Side-chain swaps in a minibinder against a histidine kinase

The starting design is a helical minibinder of 69 residues that lays its first and third helices across the strands of a histidine kinase from Alphaproteobacteria, possibly a single domain of that protein. Nothing here is measured in a lab: every structure and outcome is a computed prediction.

Target: MGSATYRIASQVTPLQASWQCDLRDNSLTWSEGVYALFGLEPGTPVSRADTVAMYLPESRAELERLRSAAIAELGSFTFEAQIRRADGEIRWMRVTADIVAEDGVARYLYGTKIDVTDEMSERAADLTFTRNDAEPNIMAVLPAAAE

Starting binder: QNIDEYAAFFQDQGPIPDAEEFMEAIEYLLEALRSPGLTRQERKYLAFLIHFIVEDYLERQRRRRRRRR

Co-folded model of the target and the binder:
């Protein structure tokens, strides 16, 4: 009974949604906001494999491509992905990921995940209304310049 | 080396810190951020950790208020 109010995590504005992956063993740590985004109870054991399986296939392929490039090049990425939440609902999220390296070797991949489903719905509506607008430039999910 | 020490601020999601423990963590990370030898990536990582710690502390305070009801 006591934690029943946390079902709102599946239906409400996301909390801070930060994550970190130790690249030595791919162990993953989530803030509470990432659990909420995926519709999981905080503290649920998470693995990278299980997490990636929640991405829809096209988003999963793009994630793996961007992640591999970032690790190899000590780079960063931002992209928009679709996931299927534990309750079956599909959501759009903007994934931002950065590398911190030690002696030229990537050590941690870290970043944020933000629910952008409403934003994506608004963009789709605008594009339909203005059908000749060739600039869905808000797709320009700009990587945040760090400073 | 300090990268693993910094990463522990995210990975060790232990008991809710009191205000003194929170301030000590922030002061440690801010001092680390002033280090003259930091790479751009290390600076960005420290900023991420500081942001996480602040937001995590505030969220835990909101949950404490709810539970006291």
């Amino acid at each position: 009974m006591g934690s029943a109010t946390y079902r709102i995590a599946s239906q409400v504005t996301p909390l801070q949604a930060s994550w970190q992956c130790d690249l030595r063993d791919n162990s993953l740590t989530w803030s509470e906001g990432v659990y909420a985004l995926f519709g999981l109870e905080p503290g649920t054991p998470v693995s990278r494999a299980d997490t990636v399986a929640m991405y829809l296939p096209e988003s999963r392929a793009e994630l793996e491509r961007l992640r591999s490039a970032a690790i190899a090049e000590l780079g960063s990425f931002t992209f928009e992905a679709q996931i299927r939440r534990a309750d079956g609902e599909i959501r759009w999220m903007r994934v931002t990921a950065d590398i911190v390296a030690e002696d030229g070797v990537a050590r941690y991949l870290y970043g944020t995940k933000i629910d952008v489903t409403d934003e994506m719905s608004e963009r789709a509506a605008d594009l339909t209304f203005t059908r000749n607008d060739a600039e869905p430039n808000i797709m320009a999910v700009l990587p945040a310049a760090a400073e | 080396q300090n990268i693993d020490e910094y990463a522990a601020f995210f990975q060790d999601q232990g008991p809710i810190p009191d205000a003194e423990e929170f301030m000590e963590a922030i002061e440690y990370l801010l001092e680390a951020l002033r280090s003259p030898g930091l790479t751009r990536q290390e600076r960005k990582y420290l900023a991420f950790l500081i942001h996480f710690i602040v937001e995590d502390y505030l969220e835990r305070q909101r949950r404490r208020r709810r539970r006291r009801r």

The binder's I3, A7 and Y45 rest around target V100, Y108 and Y110, while its F10, F48 and F52 cover the stretch from target S18 to S31. Its D4, K44 and R63 form salt bridges. Swapped residues always belong to the binder, and each variant is built on and compared with the best design so far.

Problem. In helix 3, H51 hydrogen-bonds to target Q16, and E59 touches target L15 near the like-charged E32. If H51->V/E59->W were made, would you predict a stronger or weaker binder?

Solution. Weaker, as modelled. W59 lies against target P14 and E32, but V51 has no lasting contact. Valine cannot replace histidine's hydrogen bond, which may be part of the cost.

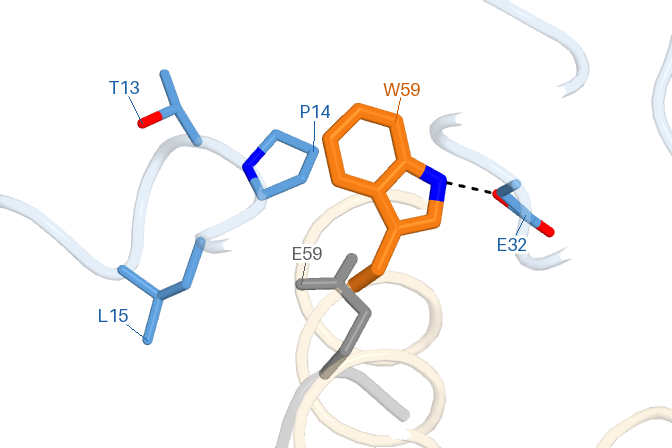
E59->W beside target P14, L15 and E32, with the old side chain gray, the new one orange and target residues blue. Throughout, dashed lines are the polar contacts of just the one model drawn; the discussion ignores those that don't recur across predictions.

Problem. D4 pairs with target R24 and R107, K44 pairs with target D98, and F48 lies on target S18, Y110 and G111. Consider D4->Y/K44->Y/F48->W. Is it expected to raise, lower or preserve binding?

Solution. It lowers predicted binding. All three new rings find target surface, but the salt bridges vanish and the binder shifts. Extra bulk seems a poor trade for the original fit.

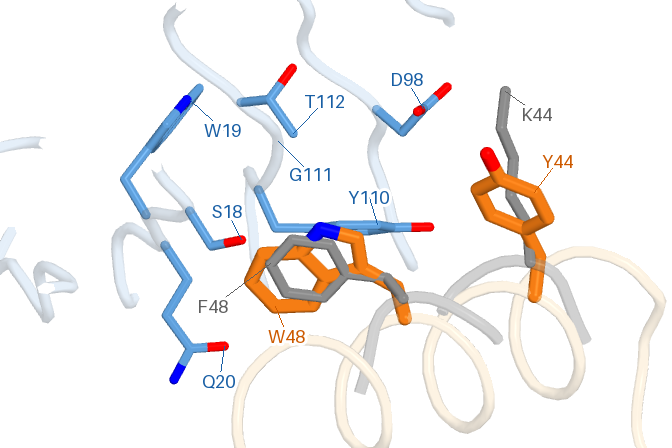
F48->W and K44->Y with target S18, W19, D98 and Y110.

Problem. Q13 in helix 1 has no regular partner, and R63 in helix 3 pairs with target E32. Weaker or stronger in prediction: the binder with Q13->Y/R63->H?

Solution. Neither. The two new side chains stay clear of the target, so this outlying salt bridge appears dispensable.

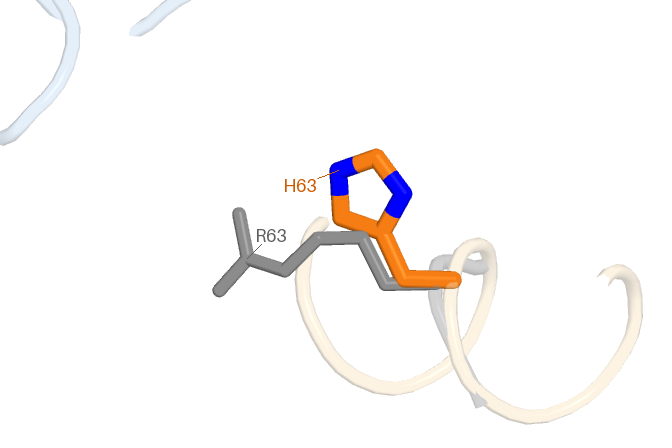
R63->H, with the old binder laid onto the new pose and no target residue close enough to draw.

Problem. F10 covers target S18, W19, Q20 and T29, and E55 touches target Q16. Does F10->Y/E55->A reduce predicted binding?

Solution. No, it holds in the model. Y10 keeps the packing and adds hydrogen bonds to target S18, W19 and S31, while A55 still reaches Q16. The new bonds may merely replace bonds to water. The starting design stays in place.

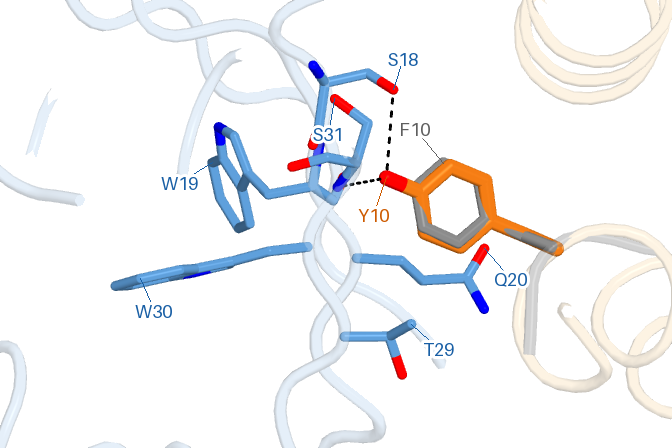
F10->Y among target S18, W19, T29 and S31.

Problem. A7 sits against target Q20 and Y108, Q41 bonds to the backbone of target L74, and K44 pairs with target D98. True or false: A7->L/Q41->V/K44->E makes a weaker predicted binder.

Solution. True, and by a wide margin; the model finds no reliable placement. E44 would face a like charge and L7 may crowd a tight spot, though neither is tested alone.

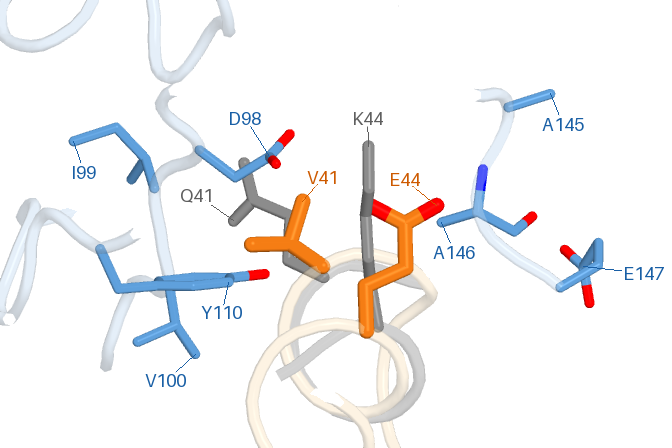
Q41->V and K44->E laid onto the earlier pose, near target D98, V100 and Y110.

Problem. F48 rests on target S18, Y110 and G111, E59 is by target L15, and D56 has no lasting contact. Might you tell me whether F48->A/D56->Y/E59->Q weakens predicted binding?

Solution. Yes, predicted binding is much weaker, with no trustworthy arrangement. A glycine such as target G111 leaves room for a ring, and alanine probably leaves that space empty.

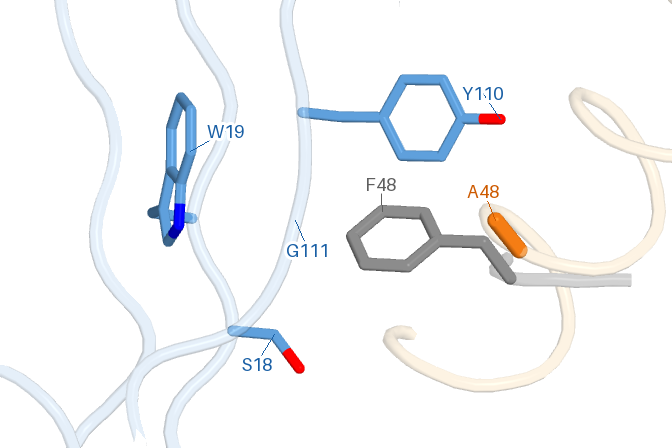
F48->A laid onto the earlier pose, facing target S18, W19, Y110 and G111.

Problem. Neither Y6 in helix 1 nor G14 in the following loop holds onto the target. If Y6->W/G14->Q were made, would you predict a stronger or weaker binder?

Solution. Stronger, as modelled, and this becomes the best design so far. Neither new residue makes steady contact, though Y45 gains target Y108 and H51 bonds to the backbone of target Q16. The effect is presumably indirect, perhaps a firmer loop without glycine.

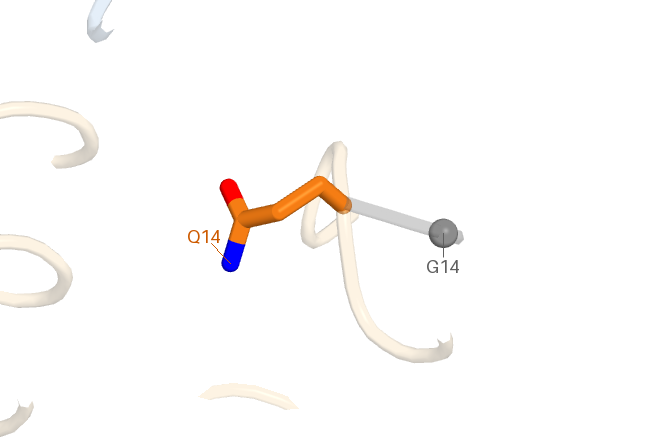
G14->Q, with no target residue close enough to draw.

Problem. I3 and Y45 share target V100 and Y108, Y45 also covers target Q20 and Y110, and D4 holds its two arginines. Consider I3->Y/D4->I/Y45->I. Is it expected to raise, lower or preserve binding?

Solution. It lowers predicted binding sharply, leaving the placement uncertain. Reshaping both sides of the hydrophobic patch while removing salt bridges is probably too much.

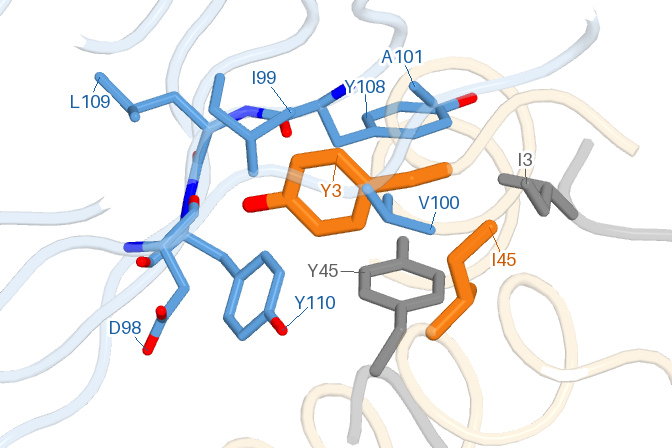
Y45->I and I3->Y laid onto the earlier pose, near target V100, Y108 and Y110.

Problem. D4 pairs with target R24 and R107, F52 now covers target S18, T29, W30 and S31, and E59 touches target E32 and G33. Weaker or stronger in prediction: the binder with D4->I/F52->E/E59->K?

Solution. Weaker. K59 gains a salt bridge to target E32, and E52 bonds to target Q16 and S18, while I4 only leans on R24. The polar gains apparently cannot repay the lost ring and charge pairs.

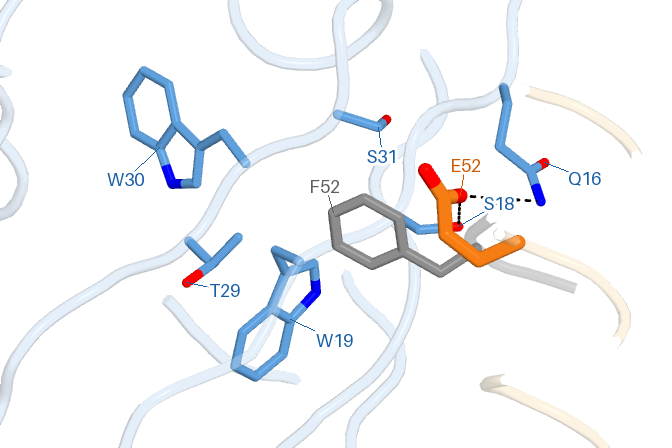
F52->E near target Q16, S18, W30 and S31.

Problem. Y45 and F52 each cover several target residues, whereas R63 only grazes target E32 and A36. Does Y45->D/F52->N/R63->M reduce predicted binding?

Solution. Yes, drastically, and no dependable complex emerges. Since position 63 tolerated an earlier swap, replacing two rings with small polar groups is the likelier cause.

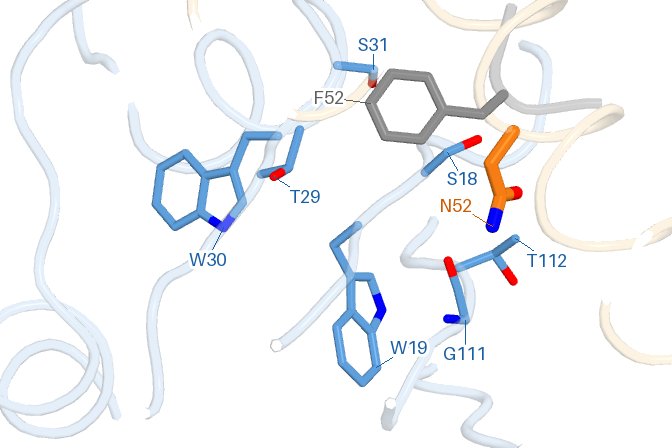
F52->N laid onto the earlier pose, by target S18, T29, W30 and S31.

Problem. F10 now touches just target T29, Q11 skims the surface nearby, and Y45 bonds to target Q20 while covering V100, Y108 and Y110. True or false: F10->V/Q11->R/Y45->F makes a weaker predicted binder.

Solution. False, it is predicted to be stronger, and all three swaps carry forward. F45 keeps the hydrophobic contacts without the hydroxyl, V10 only brushes target Q20, and R11 takes over target T29. Q14 also bonds to the backbone of target W30. Helix 1 may seat better, but no single swap can claim the gain.

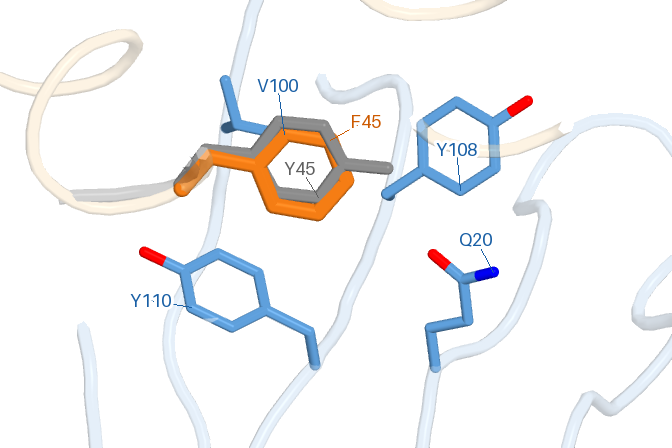
Y45->F against target Q20, V100, Y108 and Y110.

Problem. I3 rests on target V100 and Y108, and F9, also in helix 1, is off the interface. Might you tell me whether I3->P/F9->K weakens predicted binding?

Solution. Yes, predicted binding is far weaker, and the position of the binder is unresolved. Proline may disturb the start of the helix, or F9 may support the binder's own fold.

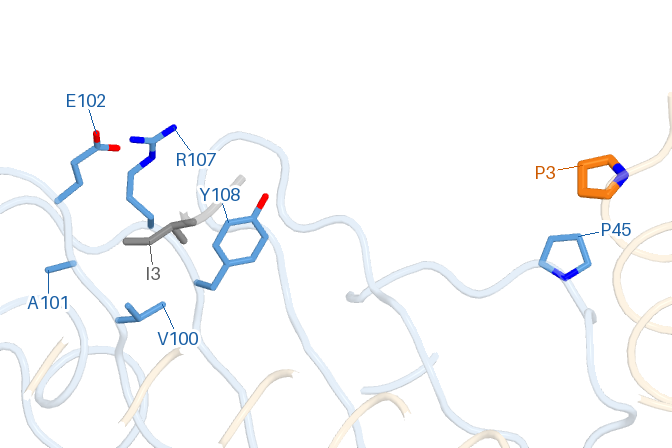
I3->P laid onto the earlier pose, near target V100, E102 and Y108.

Problem. N2 and A47 lack steady partners, while I3 has target V100 and Y108. If N2->T/I3->P/A47->R were made, would you predict a stronger or weaker binder?

Solution. Neither; the prediction is comparable to before. P3 touches target V100 and E102, T2 grazes E102, and R47 finds no partner. Proline can evidently fit here, perhaps helped by threonine capping the helix.

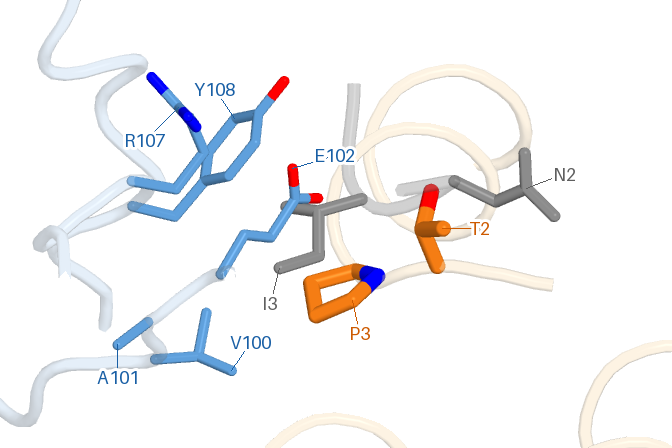
I3->P and N2->T beside target V100, E102 and Y108.

Problem. N2 is unengaged, and E59 lies on target E32 and G33. Consider N2->T/E59->A. Is it expected to raise, lower or preserve binding?

Solution. It preserves predicted binding. T2 stays free and A59 still touches target E32, suggesting that position 59 needs neither length nor charge.

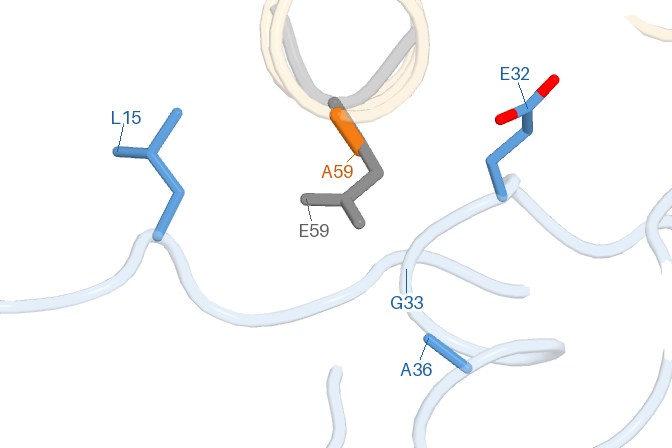
E59->A near target L15, E32, G33 and A36.

Problem. F52 spans target S18, W19, T29, W30 and S31, with E59 farther along the helix by target E32. Weaker or stronger in prediction: the binder with F52->Y/E59->D?

Solution. Much weaker. Y52 bonds to the backbone of target W30 and S31 but gives up W19 and T29, and D59 loses contact. Q14 and H51 also lose their backbone bonds, so the hydroxyl may disrupt a snug site.

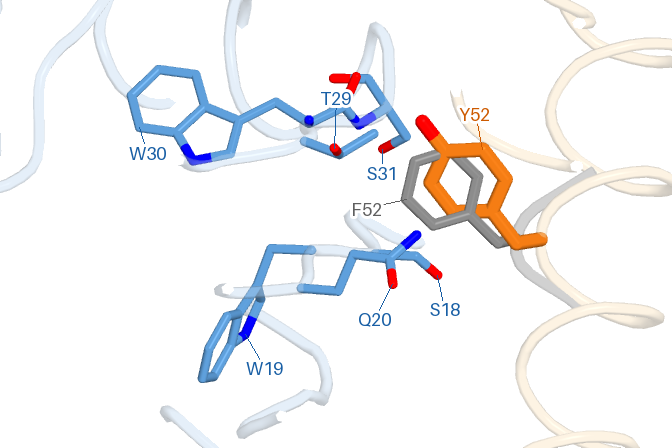
F52->Y among target S18, W19, T29, W30 and S31.

Problem. I3 lies on target V100 and Y108, and M23 in helix 2 is away from the target. Does I3->P/M23->E reduce predicted binding?

Solution. Yes, severely, with no credible docking. Because P3 is tolerated in another variant, a charge at 23 may be unsettling the fold, although that variant also had T2.

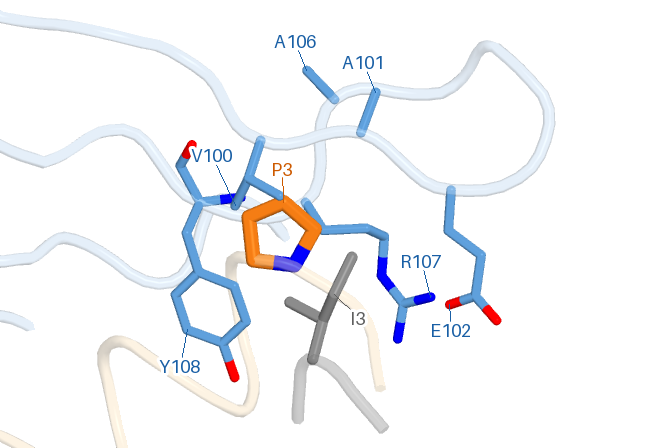
I3->P laid onto the earlier pose, by target V100, R107 and Y108.

Problem. F22 is another helix 2 residue without a target partner, and I3 keeps its usual two. True or false: I3->P/F22->I makes a weaker predicted binder.

Solution. True, far weaker in the model. P3 retains target V100 and Y108, yet A7 and H51 lose hydrogen bonds. Contacts at the swapped sites do not explain the drop; altered packing inside the binder might.

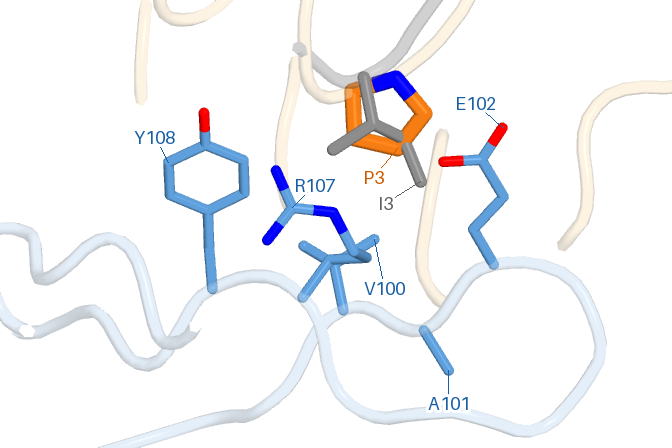
I3->P with target V100, E102 and Y108.

Problem. E55 now touches target Q16 and A17 and bonds to target S18 and S31, while E59 touches target E32 and G33. Might you tell me whether E55->D/E59->D weakens predicted binding?

Solution. Yes, a weaker binder is predicted. D55 keeps target Q16 and one bond to S18 but loses A17 and S31, and D59 bonds to the backbone of target G33. Aspartate's shorter reach and poorer helix propensity may both count, since alanine was tolerated at each position.

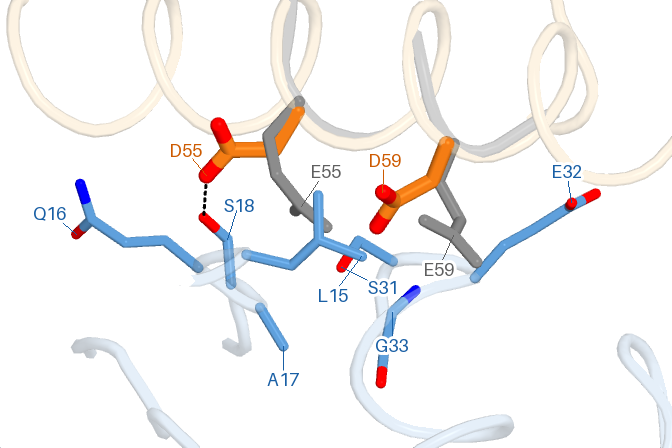
E55->D and E59->D near target Q16, S18, S31 and G33.

Problem. D4 pairs with target R24 and R107, and F45 covers target V100, Y108 and Y110. If D4->Q/F45->Y were made, would you predict a stronger or weaker binder?

Solution. Neither; predicted binding is about level. Q4 hydrogen-bonds to target R24, and Y45 regains target Q20. Unless the swaps offset each other, position 4 can manage without a charge and either ring serves at 45.

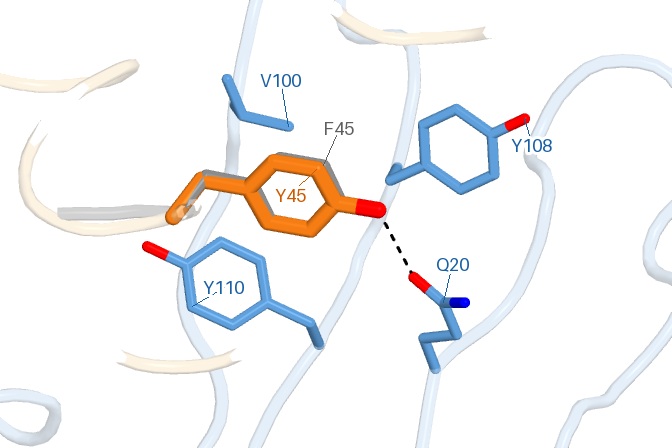
F45->Y against target Q20, V100, Y108 and Y110.

The best design overall carries Y6->W/F10->V/Q11->R/G14->Q/Y45->F. It is predicted to bind better than the start, with a confidently modelled interface.

Final binder: QNIDEWAAFVRDQQPIPDAEEFMEAIEYLLEALRSPGLTRQERKFLAFLIHFIVEDYLERQRRRRRRRR

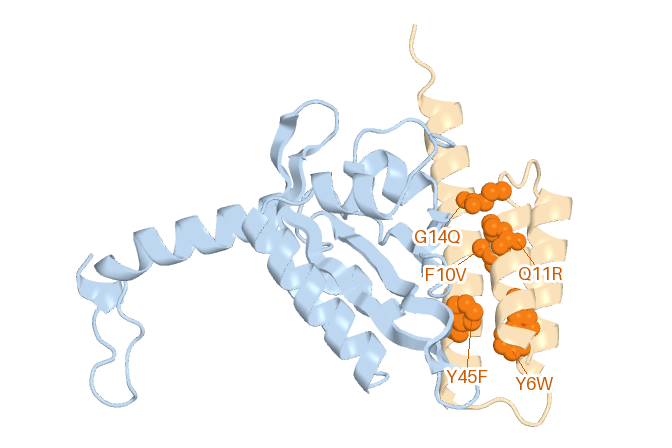
The final complex, with the target pale blue, the binder pale orange and side chains changed from the start as orange spheres.

The predictions favor three aromatic side chains along helix 3: phenylalanine or tyrosine at 45 over target V100, Y108 and Y110, phenylalanine at 48 over target G111, and phenylalanine at 52 between target S18 and S31. In helix 1 they favor isoleucine at 3, a small residue at 7, and aspartate or glutamine at 4 facing target R24. Lysine at 44 suits target D98, and H51 and E55 supply hydrogen bonds around target Q16 and S18. W6, V10, R11 and Q14 are best kept as a set, while positions 59 and 63 allow some freedom.

The predictions argue against shrinking the three rings or adding polarity at 52, against aspartate at 55 and 59, and against proline at 3 without supporting swaps. They also suggest caution with the binder's F9, F22 and M23, which may support its fold. Because every variant combines swaps, each of these preferences remains an inference.